User: The target is a DUF7718 domain-containing protein from candidate bacterial phyla.

Target sequence: MAEKRYLLPVWTDTRIRHYHRTEGRRIVEFSLQLEVEVQGAWREVIRYDTAHDFAHIDRFTLPGKRRKERLELEYAEALTRAERDLKHNWYAYRERFLRGEFP

Starting antibody Fv, numbered sequentially along each chain: VH: QVQLVQSGAEVKKPGSSVKVSCKASGGEFRFHKVSWVRQAPGQGLEWMGGILPFMDLANYAQKFQGRVTITADESTSTAYMELSSLRSEDTAVYYCARPLDTTDSGFYLAVWGQGTMVTVSS VL: QSVLTQPPSVSGAPGQRVTISCTGGNSNIGSGNYVHWYQQLPGAAPKLLIYGNDKRPSGVPDRFSGSQSGTSASLAITGLQADDEADYYCQSSSPSKPGVFFGGGTQLTVL

Computed backbone of the complex, before any changes:
């Protein structure tokens, strides 16, 4: 069983936390979170993770509202989607978050 | 055992472009930022930019913005740096480098390629 | 000019201690920015000596040490040897920002 953690800076105020755990070649747990620095503190913007035995998307607003969505995908597919989503949309998500909107 | 092996030396004319390759082996490629650093003869080290292959996202030093393109190919574990509109001042050794891990210590350059000499002359 | 300032040269006798300074501003050293140090022997690629202000990679002797205070960092070399004659560079970066900055380099001469 292997665990890997990465902190991936994307922009001057934007980063991704990447965590995954595998058993052999199978992904058994992951978390992928976009974060933005606001007033010296790192804030959660959007998170894909496998908590509670399902892939989920958590979306956060700057004032502190939270929206949760279940992702009906196997973990490997969910991680691939999460990676593609953040690769293509991180800037738009950052901009919406900074305006107080959901990403 | 992480290694970075670069393409060979090049001689170029002013106004042309050069593309240097950097093949990684012995470790994970996609999660480690590959940086490009150059050194003109008798001069210091100069960071040009880097790429996080996972994101396919390059960042550039302001001096090189608009002239440098950095890319990565995960299928071959190879990063590339292309510098356009070459001038005599671009004569330098070009290095690729990367960290061993992505810890809270910031981006440091633990593994270096052997360097690629690029000579720009007419 | 370099964003980080190093003395152009330093010298010391065999067995002595020298220090090499690296100074910048709040956006380059301190406030979540870490300093790393490299040795470059003539004709060679740079080699990492110190990362994260004060950490030594495996294989670097403990007579090389790093420190950081405020907007300055320092590399200390004790027990100077002829083989330490090289150029030394500081470099700064933040784990949360993509930018990388090098100092101008310091030529160390062992007398």
């Amino acid at each position: 069983m292997a665990e890997k953690r990465y902190l991936l800076p994307v922009w001057t105020d934007t980063r991704i936390r990447h965590y995954h755990r595998t058993e052999g070649r199978r992904i058994v747990e992951f978390s992928l979170q976009l974060e933005v620095e606001v007033q010296g503190a790192w804030r959660e913007v959007i998170r894909y993770d496998t908590a509670h035995d399902f892939a989920h998307i958590d979306r956060f607003t700057l004032p502190g509202k939270r929206r949760k969505e279940r992702l009906e995908l196997e973990y490997a597919e969910a991680l691939t989607r999460a990676e593609r989503d953040l690769k293509h949309n991180w800037y738009a998500y950052r901009e919406r978050f900074l305006r107080g909107e959901f990403p | 055992q992480v290694q970075l092996v670069q393409s060979g030396a090049e001689v170029k004319k002013p106004g042309s472009s050069v593309k240097v390759s950097c093949k990684a082996s012995g470790g994970e490629f996609r999660f480690h930022k590959v940086s490009w650093v150059r050194q003109a003869p008798g001069q210091g080290l100069e960071w040009m930019g880097g790429i996080l292959p996972f994101m396919d996202l390059a960042n550039y030093a302001q001096k090189f913005q608009g002239r440098v393109t950095i890319t990565a190919d995960e299928s071959t574990s190879t990063a590339y740096m292309e510098l356009s509109s070459l001038r005599s001042e671009d004569t330098a050794v070009y290095y690729c480098a990367r960290p061993l891990d992505t810890t809270d210590s910031g981006f440091y350059l633990a593994v270096w390629g052997q360097g690629t000499m690029v000579t720009v002359s007419s | 000019q370099s964003v980080l300032t190093q003395p152009p040269s330093v010298s010391g006798a065999p067995g002595q201690r020298v220090t090499i300074s690296c100074t910048g501003g709040n956006s380059n050293i301190g406030s979540g920015n870490y300093v790393h140090w490299y040795q470059q022997l003539p004709g060679a690629a740079p080699k990492l000596l110190i990362y994260g202000n004060d950490k030594r990679p495996s294989g670097v002797p403990d007579r090389f040490s790093g420190s950081q205070s405020g907007t300055s960092a320092s590399l200390a070399i004790t027990g100077l040897q002829a083989d330490d004659e090289a150029d030394y560079y500081c470099q700064s970066s933040s784990p949360s920002k993509p930018g990388v900055f090098f100092g101008g380099g310091t030529q160390l001469t062992v007398l």

Expert: All structures here are modeled, and the effects on binding are estimates that no experiment has tested.

User: VH F54 rests on target L8, H18 and E83, and VH T102 on target Y6. What do F54G and T102I do?

Expert: The predicted effect is negative, so the starting design remains the template. The antibody sits differently, with G54 only grazing target L8 and I102 target P9. Lost packing is the likely cost.

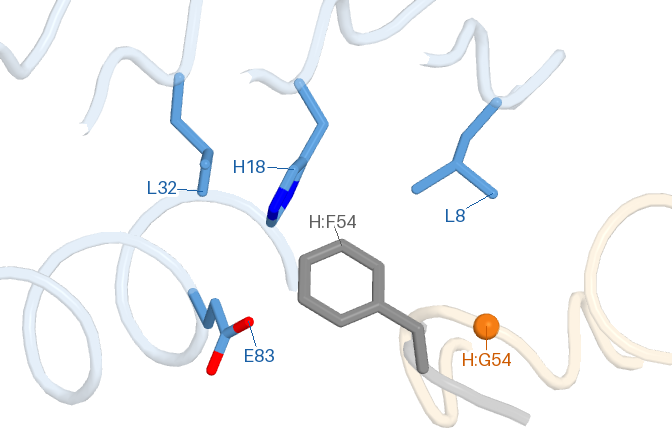
VH F54G near target L8, H18 and E83, with the old residue gray, the new orange and the target blue. Throughout, dashed lines are the polar contacts of just the one model drawn; some don't hold up in repeat predictions, and the text doesn't count them.

User: What about VH F31Y and S105E? F31 lies against target Y6 and H18, while S105 has no stable contact.

Expert: This mutant is computed to be favorable and becomes the template. Y31 keeps both contacts, and also packs against and hydrogen-bonds to target E83. VL K97 gains bonds to target E37 and the T12 backbone. E105 stays unengaged, so the tyrosine hydroxyl plausibly helps, though the mutations are not separated.

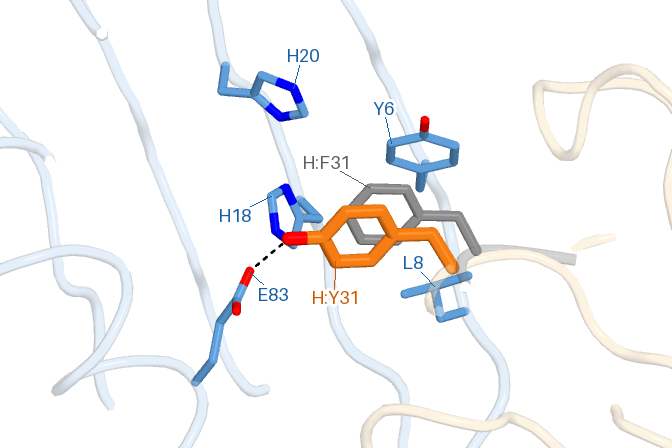
VH F31Y beside target Y6, H18 and E83.

User: VH F54 now touches target L8 and E83, and VH L57 target V10 and W90. How do F54R and L57I fare?

Expert: They are predicted to be deleterious and are dropped. R54 forms a salt bridge with target E83, and I57 adds target K87. However, the pose shifts and VH R30 and Y31 lose their bonds to E83, suggesting competition for that carboxylate.

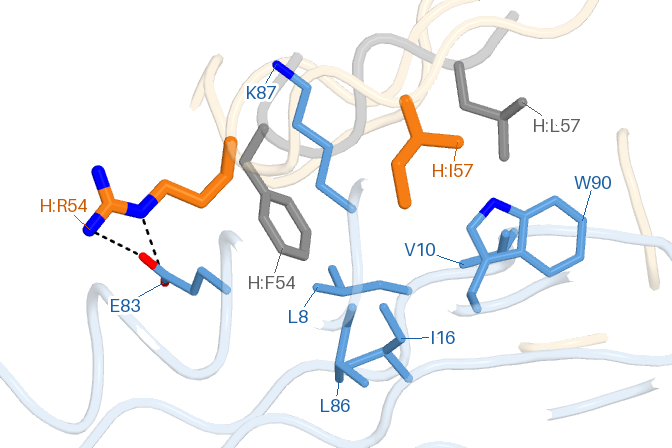
VH F54R and L57I among target V10, E83, K87 and W90.

User: And VH F54L with T102V? T102 only brushes target Y6, L7 and L8.

Expert: The pair is computed to be unfavorable, and the template stands. L54 keeps target E83 but loses L8, V102 stays marginal, and VL S96 loses its hydrogen bond to target R15. Either loss could matter.

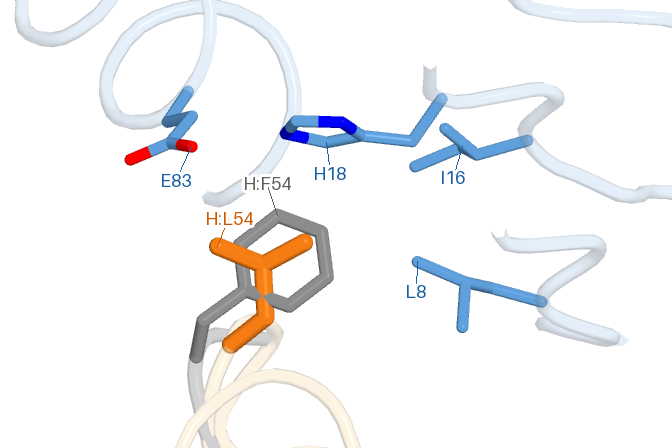
VH F54L near target L8, I16 and E83.

User: VH L57 still meets target V10 and W90, and VL V100 has no lasting contact. What of VH L57V plus VL V100I?

Expert: The predicted effect is positive, and both carry forward. V57 adds target W11, VH F54 gains target I16, and VH T102 settles on target Y6, while I100 remains unengaged. The shorter valine may let the surfaces fit more closely.

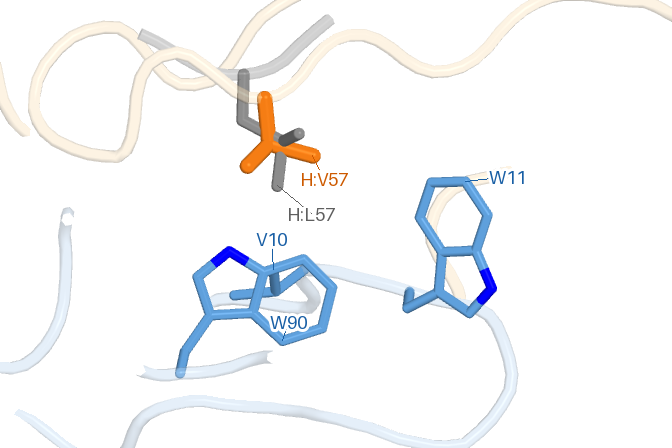
VH L57V with target V10, W11 and W90.

User: Consider VH E28D, K33T and F54L. E28 grazes target Y6, K33 has no target partner, and F54 covers target L8, I16 and E83.

Expert: Together they are predicted to be beneficial, giving a new template. D28 and T33 make no stable contact, L54 retains only target E83, and VH framework residue E74 gains a salt bridge to target K87. That bridge may contribute. F54L also appears in an unfavorable mutant, so its context seems to matter.

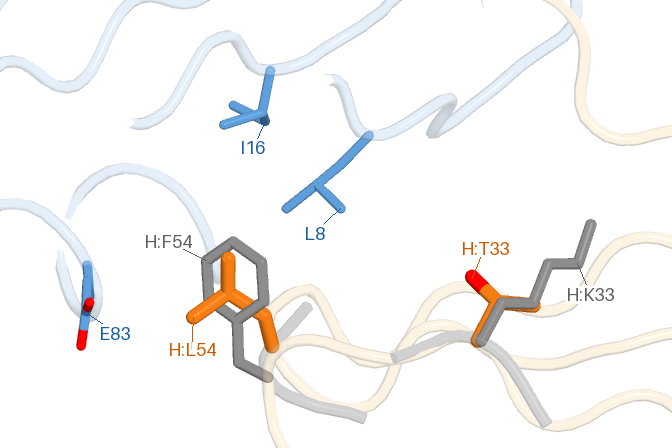
VH F54L and K33T with target L8, I16 and E83.

User: VH Y31 engages target Y6, H18 and E83, VH F107 target P9, and VL P98 target P9 and W11. What happens with Y31D, F107Y and P98W?

Expert: The predicted effect is strongly negative, and none is kept. D31 gives up the ring's contacts and puts negative charge beside target E83, probably causing repulsion. Y107 hydrogen-bonds to the target L7 backbone, but W98 loses target W11, and backbone bonds to target V10 and T12 disappear.

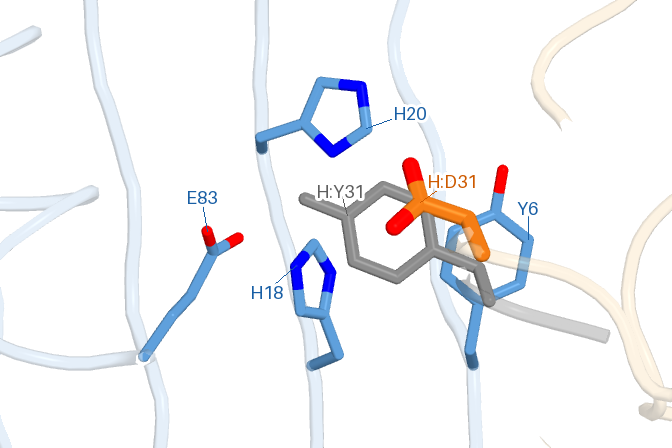
VH Y31D near target Y6, H18 and E83.

User: How about VH R30K and VL G99F? R30 forms a salt bridge with target E83, and G99 lacks a steady contact.

Expert: Computed to be favorable, this mutant takes over as the template. K30 preserves the bridge and F99 lies against target T12, although VH V57 loses target W11. The ring's added packing may explain the gain.

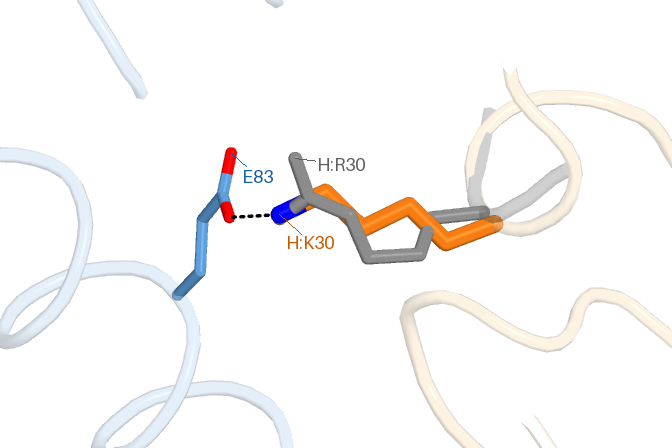
VH R30K beside target E83.

User: VH P53 skims target K87, and VH F107 sits on target P9. What do P53L and F107Y give?

Expert: They are predicted to be deleterious, leaving the template unchanged. L53 stays peripheral and Y107 adds a hydrogen bond to the target P9 backbone, but VH E74 loses its bridge to target K87. Removing proline might also loosen CDR-H2.

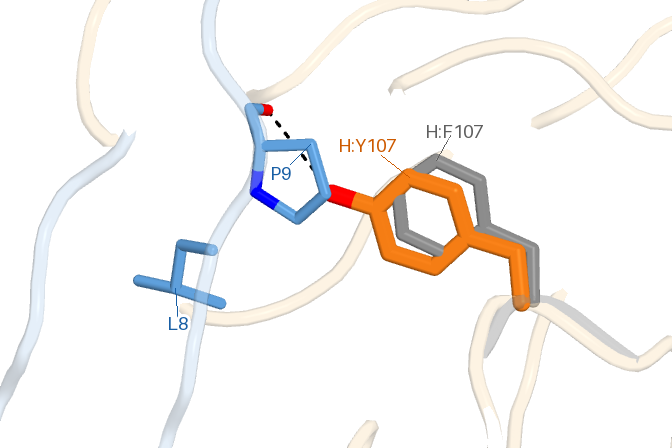
VH F107Y near target L8 and P9.

User: Take VH M55L and V57L with VL K97G. M55 nestles among target V10, I16, L86, K87 and W90, and V57 touches target V10 and W90. K97 bonds to target E37 and the T12 backbone.

Expert: The combination is computed to be unfavorable and is set aside. Both leucines keep their predecessors' partners, but G97 forfeits lysine's bonds, and polar links to target V10, R15 and K87 vanish too. These losses probably outweigh new contacts elsewhere, including a hydrogen bond from VH D28 to target Y6.

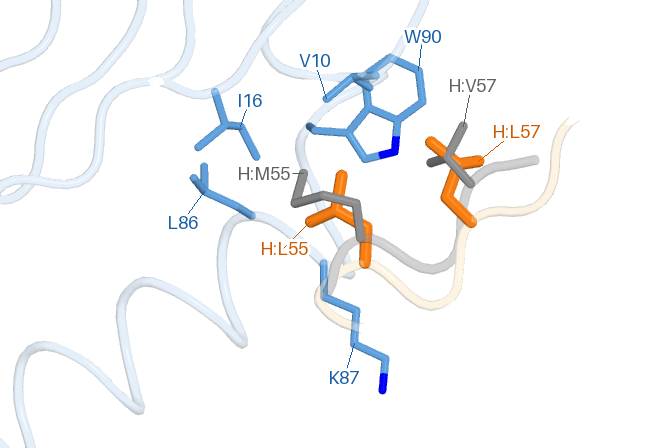
VH M55L and V57L among target V10, I16, L86, K87 and W90.

User: VH T103 has no regular contact, while VL P98 leans on target P9 and W11. What about T103E and P98V?

Expert: This pair is predicted to be neutral, so the template stays. E103 grazes target L7, and V98 keeps proline's partners while adding target V10. Another compact nonpolar residue apparently serves about as well.

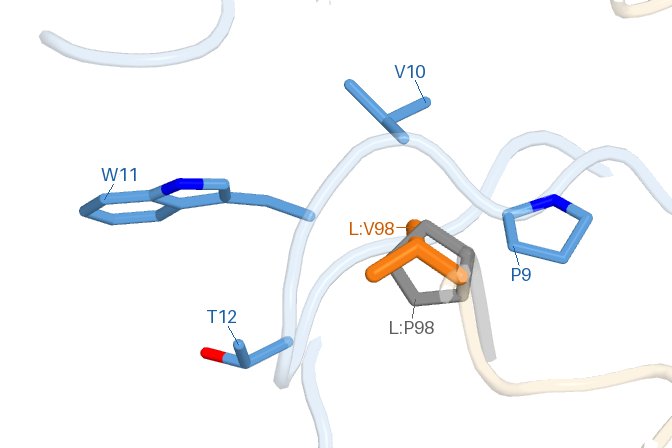
VL P98V against target P9, V10 and W11.

User: And VH F107V with VL P95G? F107 rests on target P9, and P95 lightly touches target L7 and P9.

Expert: The predicted effect is negligible, and neither is adopted. V107 loses its contact and G95 remains marginal, suggesting the VH F107 ring is dispensable.

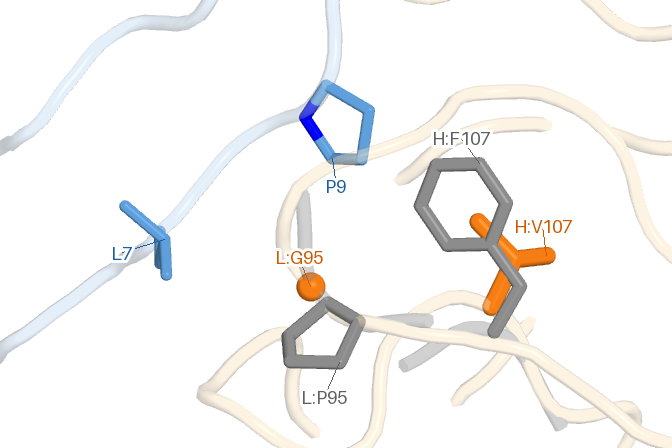
VL P95G and VH F107V near target L7 and P9.

User: VL S96 hydrogen-bonds to target R15 and touches target W42, while VL F99 covers target T12. How do S96R and F99V compare?

Expert: They are computed to be highly unfavorable and are discarded. R96 trades the R15 bond for a salt bridge with target E37, V99 loses target T12, and VL K97 loses both its bonds. The arginine may displace its lysine neighbor.

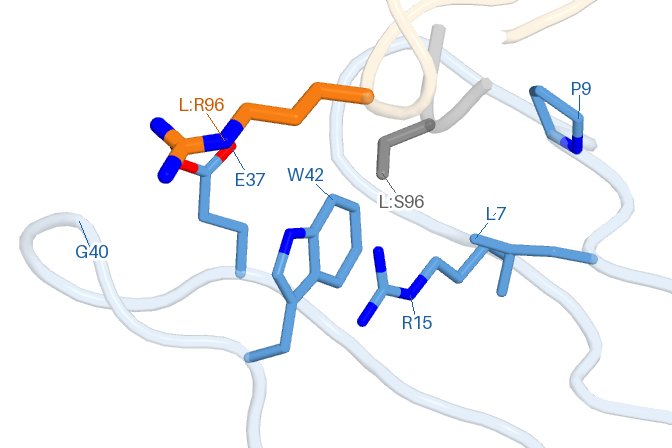
VL S96R among target R15, E37 and W42.

User: What of VH L52R and VL K97R? L52 packs against target L8, and K97 holds target E37 and the T12 backbone.

Expert: This mutant is predicted to be severely deleterious, so the template is retained. R97 preserves lysine's bonds, whereas R52 leaves target L8 to touch P9 and bond to its backbone. VH N59 loses its bond to the target V10 backbone, and VH E74 its bridge to target K87. Charge at a hydrophobic contact is the likelier culprit.

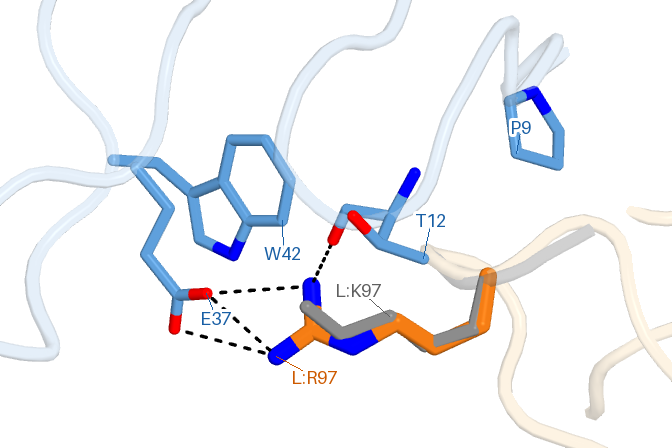
VL K97R near target T12, E37 and W42.

User: Neither VH L100 nor VH T103 steadily contacts the target. What do L100E and T103E do?

Expert: The predicted effect is neutral, and they are not carried forward. E100 stays unengaged, while E103 reaches target R5 with no apparent benefit.

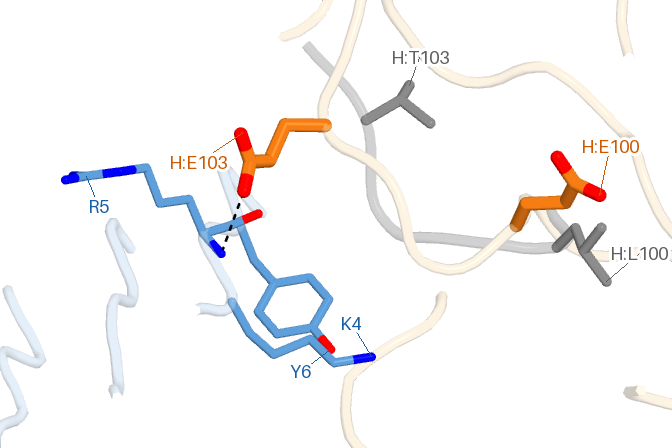
VH T103E and L100E with target K4, R5 and Y6.

User: Which design is best overall, and what does this target want?

Expert: The current template is predicted to be far more favorable than the start, with a confidently modeled interface. It carries VH E28D, R30K, F31Y, K33T, F54L, L57V and S105E, plus VL G99F and V100I.

Its sequence: VH: QVQLVQSGAEVKKPGSSVKVSCKASGGDFKYHTVSWVRQAPGQGLEWMGGILPLMDVANYAQKFQGRVTITADESTSTAYMELSSLRSEDTAVYYCARPLDTTDEGFYLAVWGQGTMVTVSS VL: QSVLTQPPSVSGAPGQRVTISCTGGNSNIGSGNYVHWYQQLPGAAPKLLIYGNDKRPSGVPDRFSGSQSGTSASLAITGLQADDEADYYCQSSSPSKPFIFFGGGTQLTVL

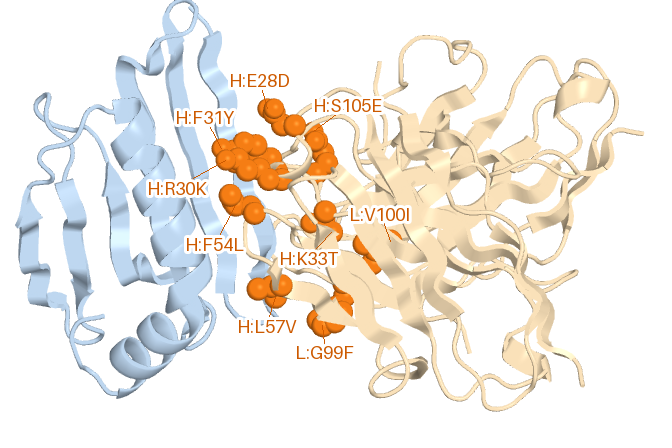
The final complex, with the target pale blue, the binder pale orange and mutated side chains as orange spheres.

The predictions favor a hydrophobic CDR-H2 flanked by polar anchors. VH L52, M55 and V57 cover target L8, V10, I16, L86 and W90, with leucine or phenylalanine at VH 54. Target E83 suits a basic residue at VH 30 and tyrosine at VH 31, while VH N59 bonds to the target V10 backbone and VH E74 pairs with target K87. In VL, they favor small, polar S96 by target R15, basic K97 by target E37, a compact nonpolar residue at 98, and F99 on target T12. Parts of CDR-H3 appear more tolerant.

Although the mutations come in groups, the predictions argue against an acid at VH 31, arginine at VH 52, VH 54 or VL 96, glycine at VH 54 or VL 97, and possibly tyrosine at VH 107. A new salt bridge is not expected to help when it displaces existing bonds.